Designing a nanobody against a Cypionkella PDZ domain-containing protein

The starting design is a nanobody that lies across a short helix and its neighboring loops on a PDZ domain-containing protein from Cypionkella sp.

Target sequence: MSLTEDQRGVMVMGVTPGSGAARSGLMVGDRIVAVENTQVNRINQLRAIISGAPPDTTVLIELERQGTPFLLALP

Starting nanobody sequence: QVQLQESGGGLVQPGGSLRLSCAASGSISDLYFVGWYRQPPGKQREWVATIYKPGRTMYADSVKGRFAISRDNAKNTVYLQMNDLKPEDTAVYYCNAVREGESSWGQGTQVTVSS

Folding the sequences together gives this model.
Amino acid sequence: MSLTEDQRGVMVMGVTPGSGAARSGLMVGDRIVAVENTQVNRINQLRAIISGAPPDTTVLIELERQGTPFLLALP
Amino acid sequence: QVQLQESGGGLVQPGGSLRLSCAASGSISDLYFVGWYRQPPGKQREWVATIYKPGRTMYADSVKGRFAISRDNAKNTVYLQMNDLKPEDTAVYYCNAVREGESSWGQGTQVTVSS
């Protein structure tokens, strides 16, 4: 997935079709709020959690989509 | 850099129990999550269990129902309770802590399950 960051945190800019992120329902424009209850404000925080997570497991992503909170399980 | 120290390993009979500890230098509140890995003799390191905030846990299939990971924030320590131990659980057990820009590992503690 492609990401950008600003003062409000991390936003999804692209999702690879057919990826685990796409199948989990992640969409362009989603604002990532937390990963596994760790608040994320920077791309490097998000990448550290995802890359350091154990293989073949899911991580829980809290996000905001057009002001509405969502919780997704990212494989 | 966070320093991690495992303890609690030893020799135990099949069916026995051990509790491993992973003590962290500094506050574990800066850590995104902590996990346990193991390296059996002659094999690659494999994942065992992970604890996320505030306490969500995950386990490898081979240990589900027998092992339990937990944390004590006041003591900056993560535990692995290992029950119903089997010879295939014999390994060096390592704890791993993840934070921004860093993944830290302990030195390991030997667990040997043998009659």
């Amino acid at each position: 997935m492609s990401l950008t960051e600003d003062q409000r945190g991390v936003m999804v800019m692209g999702v690879t079709p057919g990826s685990g992120a796409a199948r989990s329902g992640l969409m362009v424009g989603d604002r990532i709020v937390a990963v596994e209850n760790t608040q994320v404000n920077r791309i490097n925080q998000l990448r550290a959690i995802i890359s350091g997570a154990p293989p073949d497991t899911t991580v829980l992503i809290e996000l905001e989509r057009q002001g509405t909170p969502f919780l997704l399980a990212l494989p | 850099q966070v320093q991690l120290q495992e303890s609690g390993g030893g020799l135990v009979q099949p069916g026995g129990s051990l509790r491993l500890s992973c003590a962290a230098s500094g506050s574990i509140s800066d850590l995104y999550f902590v996990g346990w890995y193991r390296q059996p003799p002659g094999k690659q390191r494999e994942w065992v269990a992970t604890i996320y905030k505030p306490g969500r846990t995950m386990y490898a299939d081979s240990v589900k129902g027998r092992f339990a990971i937990s944390r004590d924030n006041a003591k900056n320590t993560v535990y692995l309770q290992m029950n119903d131990l089997k010879p295939e659980d014999t390994a060096v057990y390592y704890c791993n802590a993840v934070r921004e820009g860093e993944s830290s590992w302990g030195q390991g503690t030997q667990v040997t399950v043998s009659s």

Residues are numbered sequentially along each chain, without an antibody numbering scheme. The nanobody's Y32 and F33 in CDR1 and V98 in CDR3 cover the target helix around A48 and I49. Its framework W47, with T50 and M58 of CDR2, meets the target loop carrying P54 and T57. Binder residues Y52, K53, P54 and R56 gather at the target's E36 and N37. Salt bridges join binder R56 to target E36 and binder E100 to target R42.

All structures here are models, and every verdict on binding is a prediction drawn from the modeled interface, not a measurement. Each trial changes the nanobody and is compared with the reference, the best design so far.

What do F33L in CDR1 and R99A in CDR3 do to the starting design? The variant is predicted to bind much better and becomes the reference. F33 lay against the target's I49, G52 and A53, whereas the smaller leucine keeps only I49. Position 99 just grazes target A48 before and after. Elsewhere, binder W47 gains target P55, and the backbone of binder K53 loses a hydrogen bond to target N37. These contacts do not readily explain so large a gain, and neither change can be credited alone.

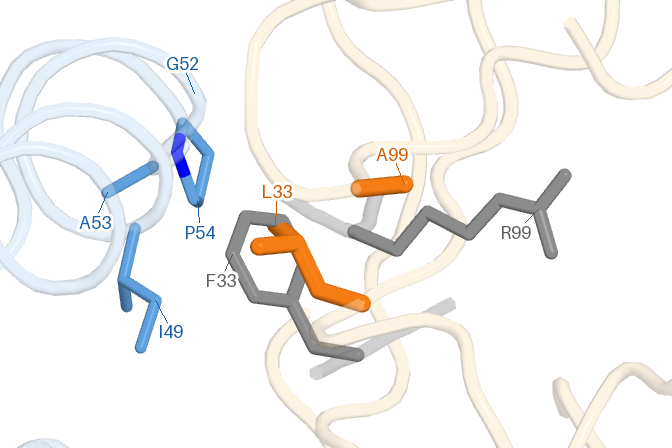
F33L and R99A beside target I49, G52, A53 and P54, with old side chains gray, new ones orange and target residues blue. Throughout, dashed lines are the polar contacts of just the one model drawn; some don't hold up in repeat predictions, and the text doesn't count them.

What happens with A99R and E100P in CDR3? Predicted binding is much worse, and the model cannot place the nanobody reliably. Position 99, only lightly touching target A48, returns to arginine. E100 paired with target R42 and rested against N44 and Q45. Proline has no charge to offer and restricts the backbone, which may be the trouble, though the two changes are not separated.

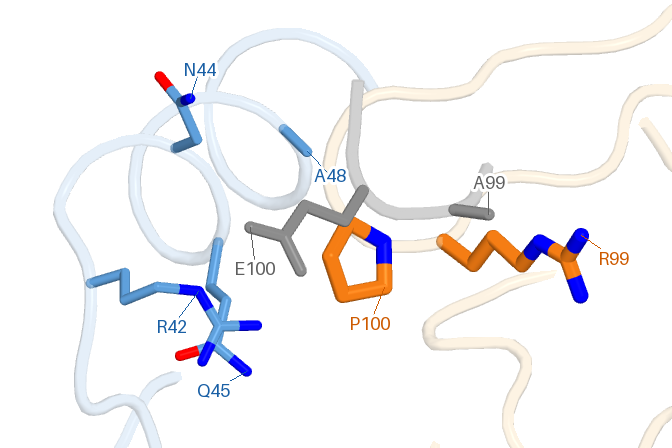
E100P and A99R laid onto the reference pose, near target R42, N44, Q45 and A48.

How does R56N in CDR2 fare together with E100Q? This pair is predicted to bind much worse, with no dependable pose. R56 paired with target E36 and lay against L60, while E100 paired with target R42. The new amides can form hydrogen bonds but are neutral, so the likely cost is the loss of the salt bridges.

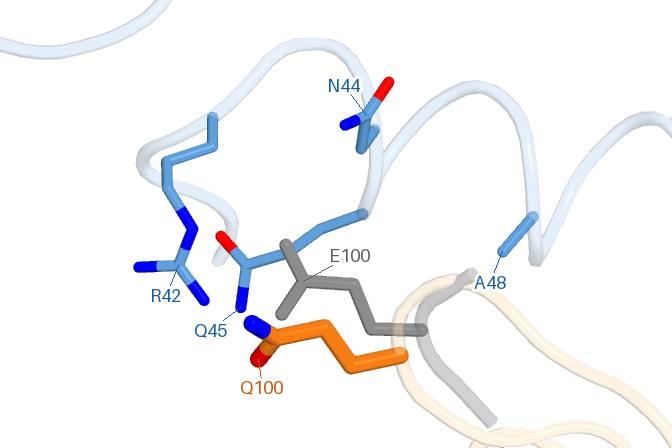
E100Q laid onto the reference pose, near target R42, N44, Q45 and A48.

What does P54G do in CDR2? The nanobody is predicted to bind better, and this variant becomes the reference. The proline pressed against target E36 and N37, while glycine only brushes E36, N37 and T38. Since contact gets lighter, the benefit may come from backbone freedom or from less crowding against this target loop.

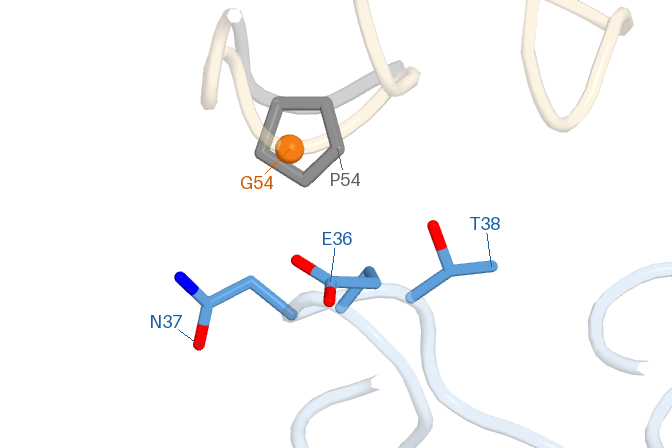
P54G beside target E36, N37 and T38.

Next, what of L33G with V98A? The prediction is much worse binding, and the placement becomes uncertain. L33 rested on target I49, and V98 on target A48 and G52. Shrinking both probably strips away nonpolar cover from the helix, though the share of each is unknown.

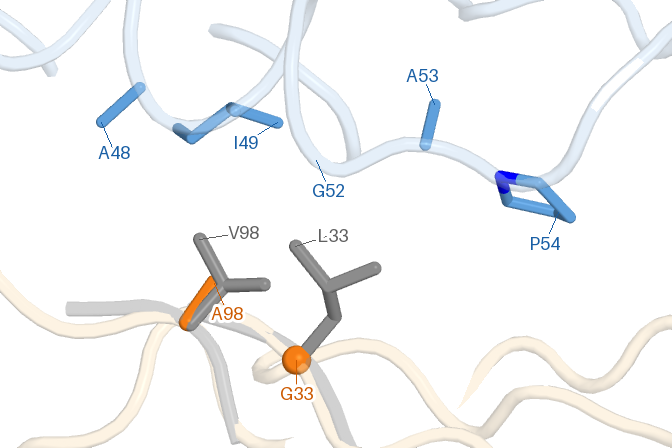
V98A and L33G laid onto the reference pose, near target A48, I49, G52, A53 and P54.

What is the effect of Y52L in CDR2? On its own, it is predicted to bind much worse and yields no trustworthy pose. The tyrosine lay against target E36. Leucine is also hydrophobic, but it is shorter and lacks the flat ring and hydroxyl, so it may fit this partly polar surface poorly.

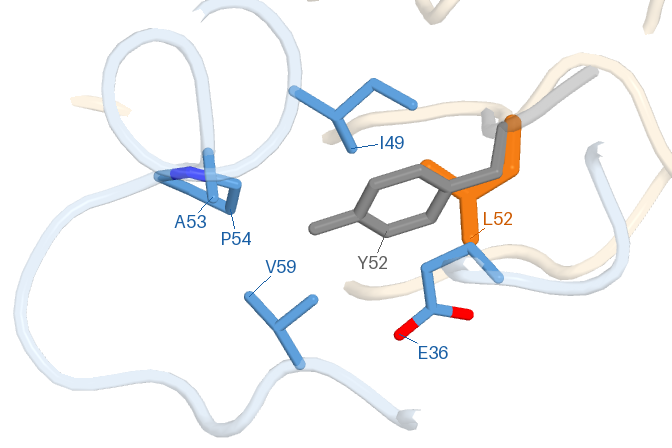
Y52L laid onto the reference pose, near target E36, I49, A53, P54 and V59.

How do K53G and R56E play out in CDR2? Together they are predicted to bind much worse, and the model settles on no clear arrangement. K53 hardly reached target T38. R56 did more, pairing with target E36, lying along L60 and donating a hydrogen bond to the backbone of T58. Glutamate cannot donate that bond and would repel E36, which makes R56E the likelier cause.

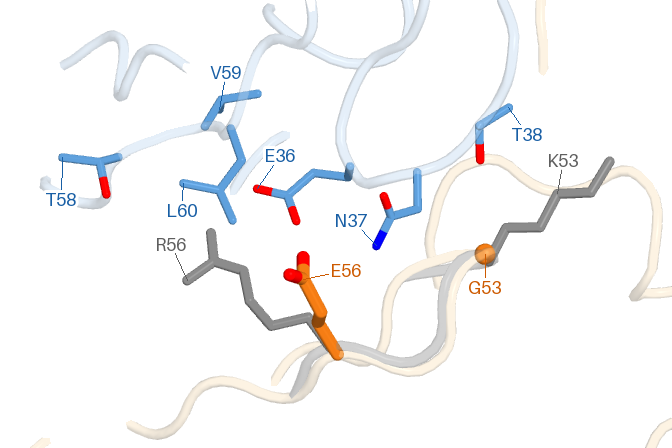
R56E and K53G laid onto the reference pose, near target E36, N37, T38, T58 and L60.

What does E100V do by itself? Binding is predicted to be much worse, again without a reliable pose. Valine replaces the carboxylate that paired with target R42, next to N44, with a short nonpolar branch. This isolates position 100 and suggests that this polar end of the helix needs an acidic partner.

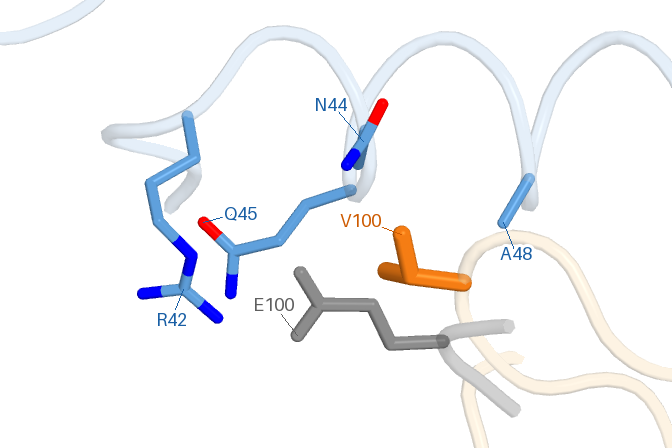
E100V laid onto the reference pose, near target R42, N44, Q45 and A48.

And what about Y52K? It is predicted to bind much worse, leaving the nanobody's position in doubt. Lysine could in principle pair with target E36, which the tyrosine touched. With leucine also faring badly, the inference is that the shape of tyrosine matters more than hydrophobicity or a complementary charge alone.

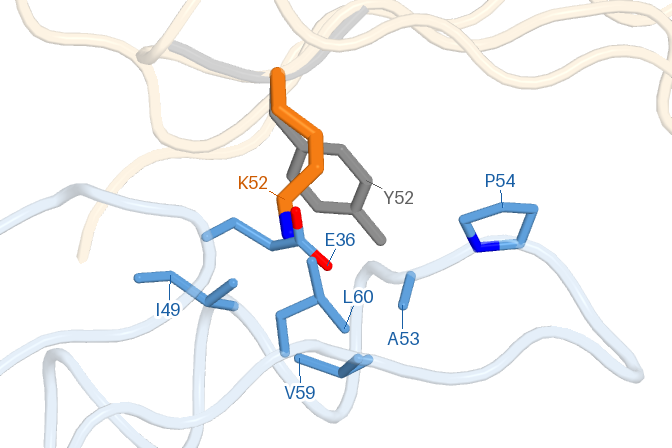
Y52K laid onto the reference pose, near target E36, I49, A53, P54, V59 and L60.

What comes of combining M58V, A99E and G101A? The combination is predicted to bind better, and all three carry forward in the new reference. Binder M58 rested on target T57, whereas valine only skims target P54. Position 99 still grazes target A48, position 101 has no steady contact in either form, and binder V98 loses target G52. The contacts do not account for the gain, and no single change can claim it.

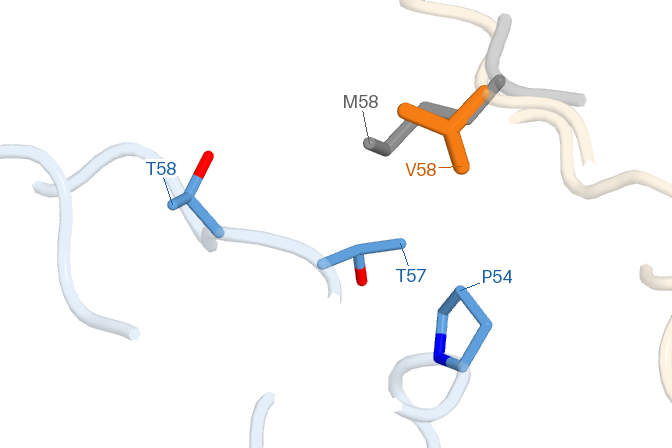
M58V beside target P54, T57 and T58.

How does the nanobody respond to Y52L with E100D? It is predicted to bind much worse, and no convincing pose emerges. In this reference Y52 touches target I49 as well as E36. Aspartate keeps the charge of E100 but is one carbon shorter, so it may struggle to reach target R42. Because Y52L was already very costly alone, this trial cannot show whether aspartate is tolerated.

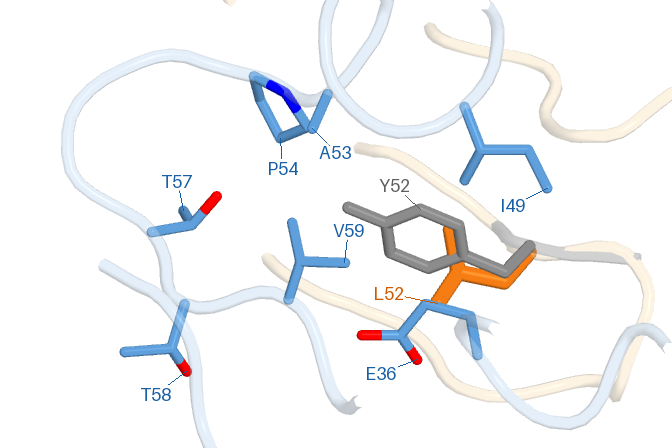
Y52L laid onto the reference pose, near target E36, I49, A53, P54 and V59.

What follows from K53L, G54S and E100S? Much worse binding is predicted. Leucine brushes target T38 as lysine did, and S54 settles against target N37. S100 gives up the salt bridge to target R42 and the contacts with N44 and Q45, merely grazing A48. Binder Y52 also loses target I49. The missing bridge is a plausible main cause, in keeping with E100V.

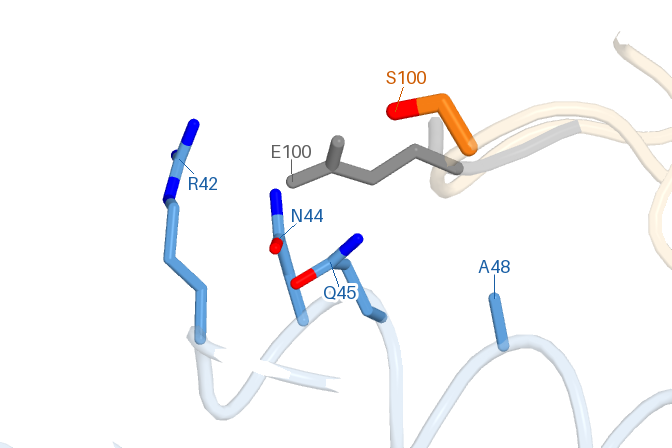
E100S beside target R42, N44, Q45 and A48.

What happens when L33Y, Y52L and G54Y are made together? The variant is predicted to bind much worse. Y33 hydrogen-bonds to the backbone of target I49 and spreads over G52, A53 and P54, while binder Y54 leans on target N37 and T38. However, L52 keeps only target E36 and the pose shifts, with binder Y32 losing target Q45 and binder W47 losing target T57. The added rings may push the nanobody out of place, although Y52L alone could explain the result.

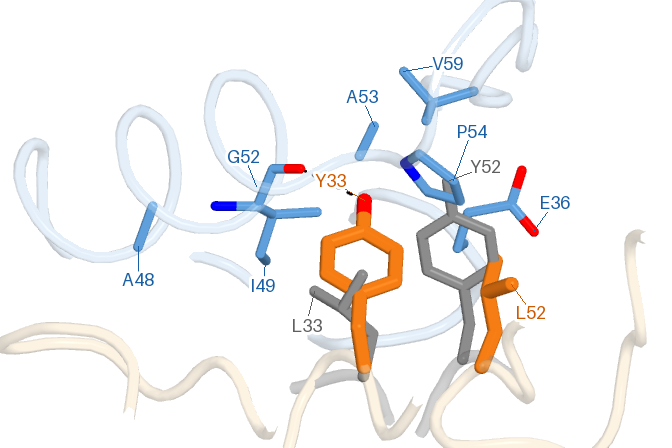
L33Y and Y52L beside target E36, A48, I49, G52, A53, P54 and V59.

Where do L33G, V98A and E102G lead? They are predicted to make binding much worse. The nanobody adopts a different pose, in which positions 33 and 98 have left target I49 and A48. G33 now skims target L60 and L71, and A98 sits against L71 and L72. Position 102, previously without steady contact, brushes target R23, S24 and L72. This again suggests that the original pose depends on nonpolar bulk over the helix.

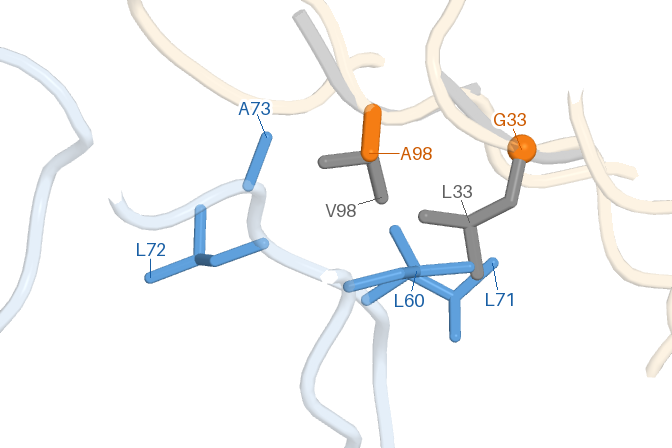
V98A and L33G with the old binder laid onto the new pose, near target L60, L71, L72 and A73.

What difference does K53Q make? Predicted binding stays about the same, so the reference is kept. Lysine scarcely reached target T38, whereas glutamine rests against it and forms a hydrogen bond. An added bond need not help, perhaps because it only replaces bonds to water.

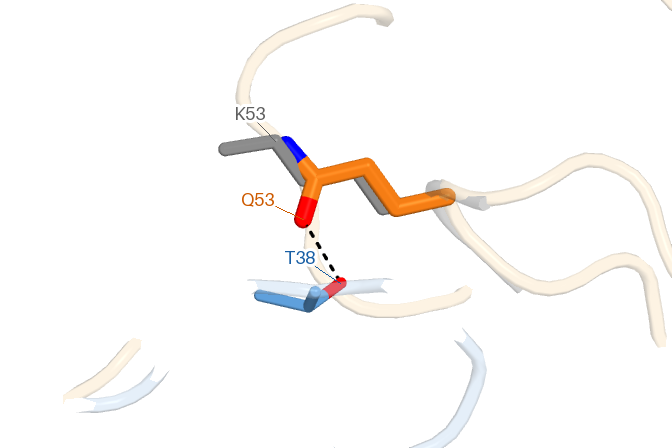
K53Q beside target T38.

What is the result of G54P with V98A? The pair is predicted to bind much worse. The restored proline presses on target N37, A98 keeps only a faint touch on target A48, and binder R56 loses its hydrogen bond to the backbone of target T58. Undoing the helpful P54G probably contributes, and thinner cover on the helix may add to it.

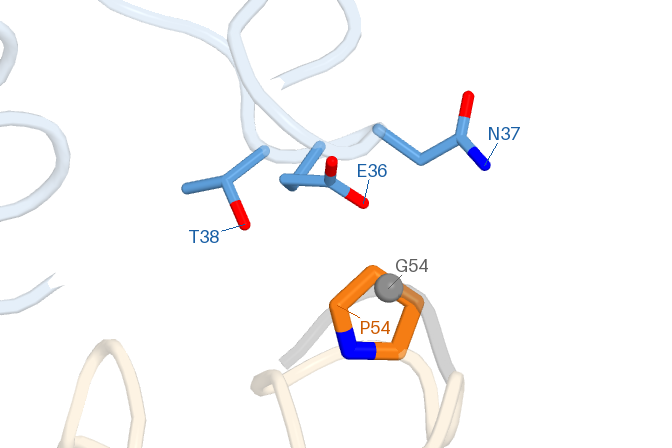
G54P beside target E36, N37 and T38.

The best design overall comes from the trial of M58V, A99E and G101A. It differs from the start by F33L, P54G, M58V, R99E and G101A, and is predicted to bind much better, with a confidently modeled interface.

Final nanobody sequence: QVQLQESGGGLVQPGGSLRLSCAASGSISDLYLVGWYRQPPGKQREWVATIYKGGRTVYADSVKGRFAISRDNAKNTVYLQMNDLKPEDTAVYYCNAVEEAESSWGQGTQVTVSS

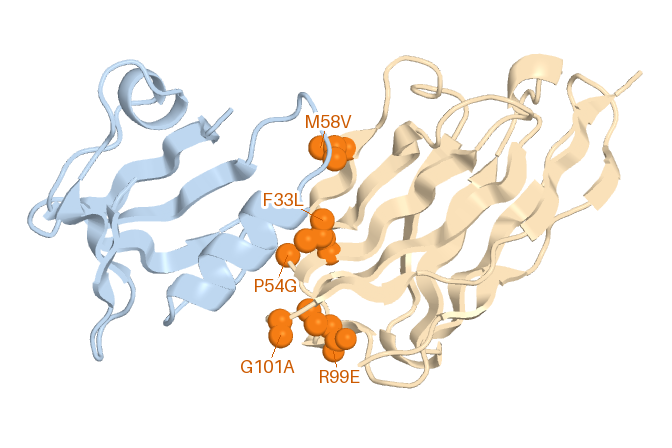
The final complex, with the target pale blue, the binder pale orange and the side chains that differ from the start as orange spheres.

Against this target, the predictions favor a nonpolar center flanked by complementary charges. Binder Y32, L33 and V98 cover the helix at target A48 and I49, with Y32 also hydrogen-bonding to Q45. Binder W47 and T50 rest on the loop around target P54. Glutamate at binder position 100 pairs with target R42, and arginine at 56 pairs with target E36 while reaching the backbone of T58. Tyrosine is favored at binder 52, spanning target E36 and I49, and glycine over proline at 54, while 53 accepts lysine or glutamine.

The predictions disfavor a nonpolar residue at 100, leucine or lysine at 52, and shrinking 33 and 98 together. Removing or reversing the charge at 56 also looks costly, though it was only tried alongside other changes. Extra contacts alone do not promise better predicted binding, especially when they displace the ones that hold the pose.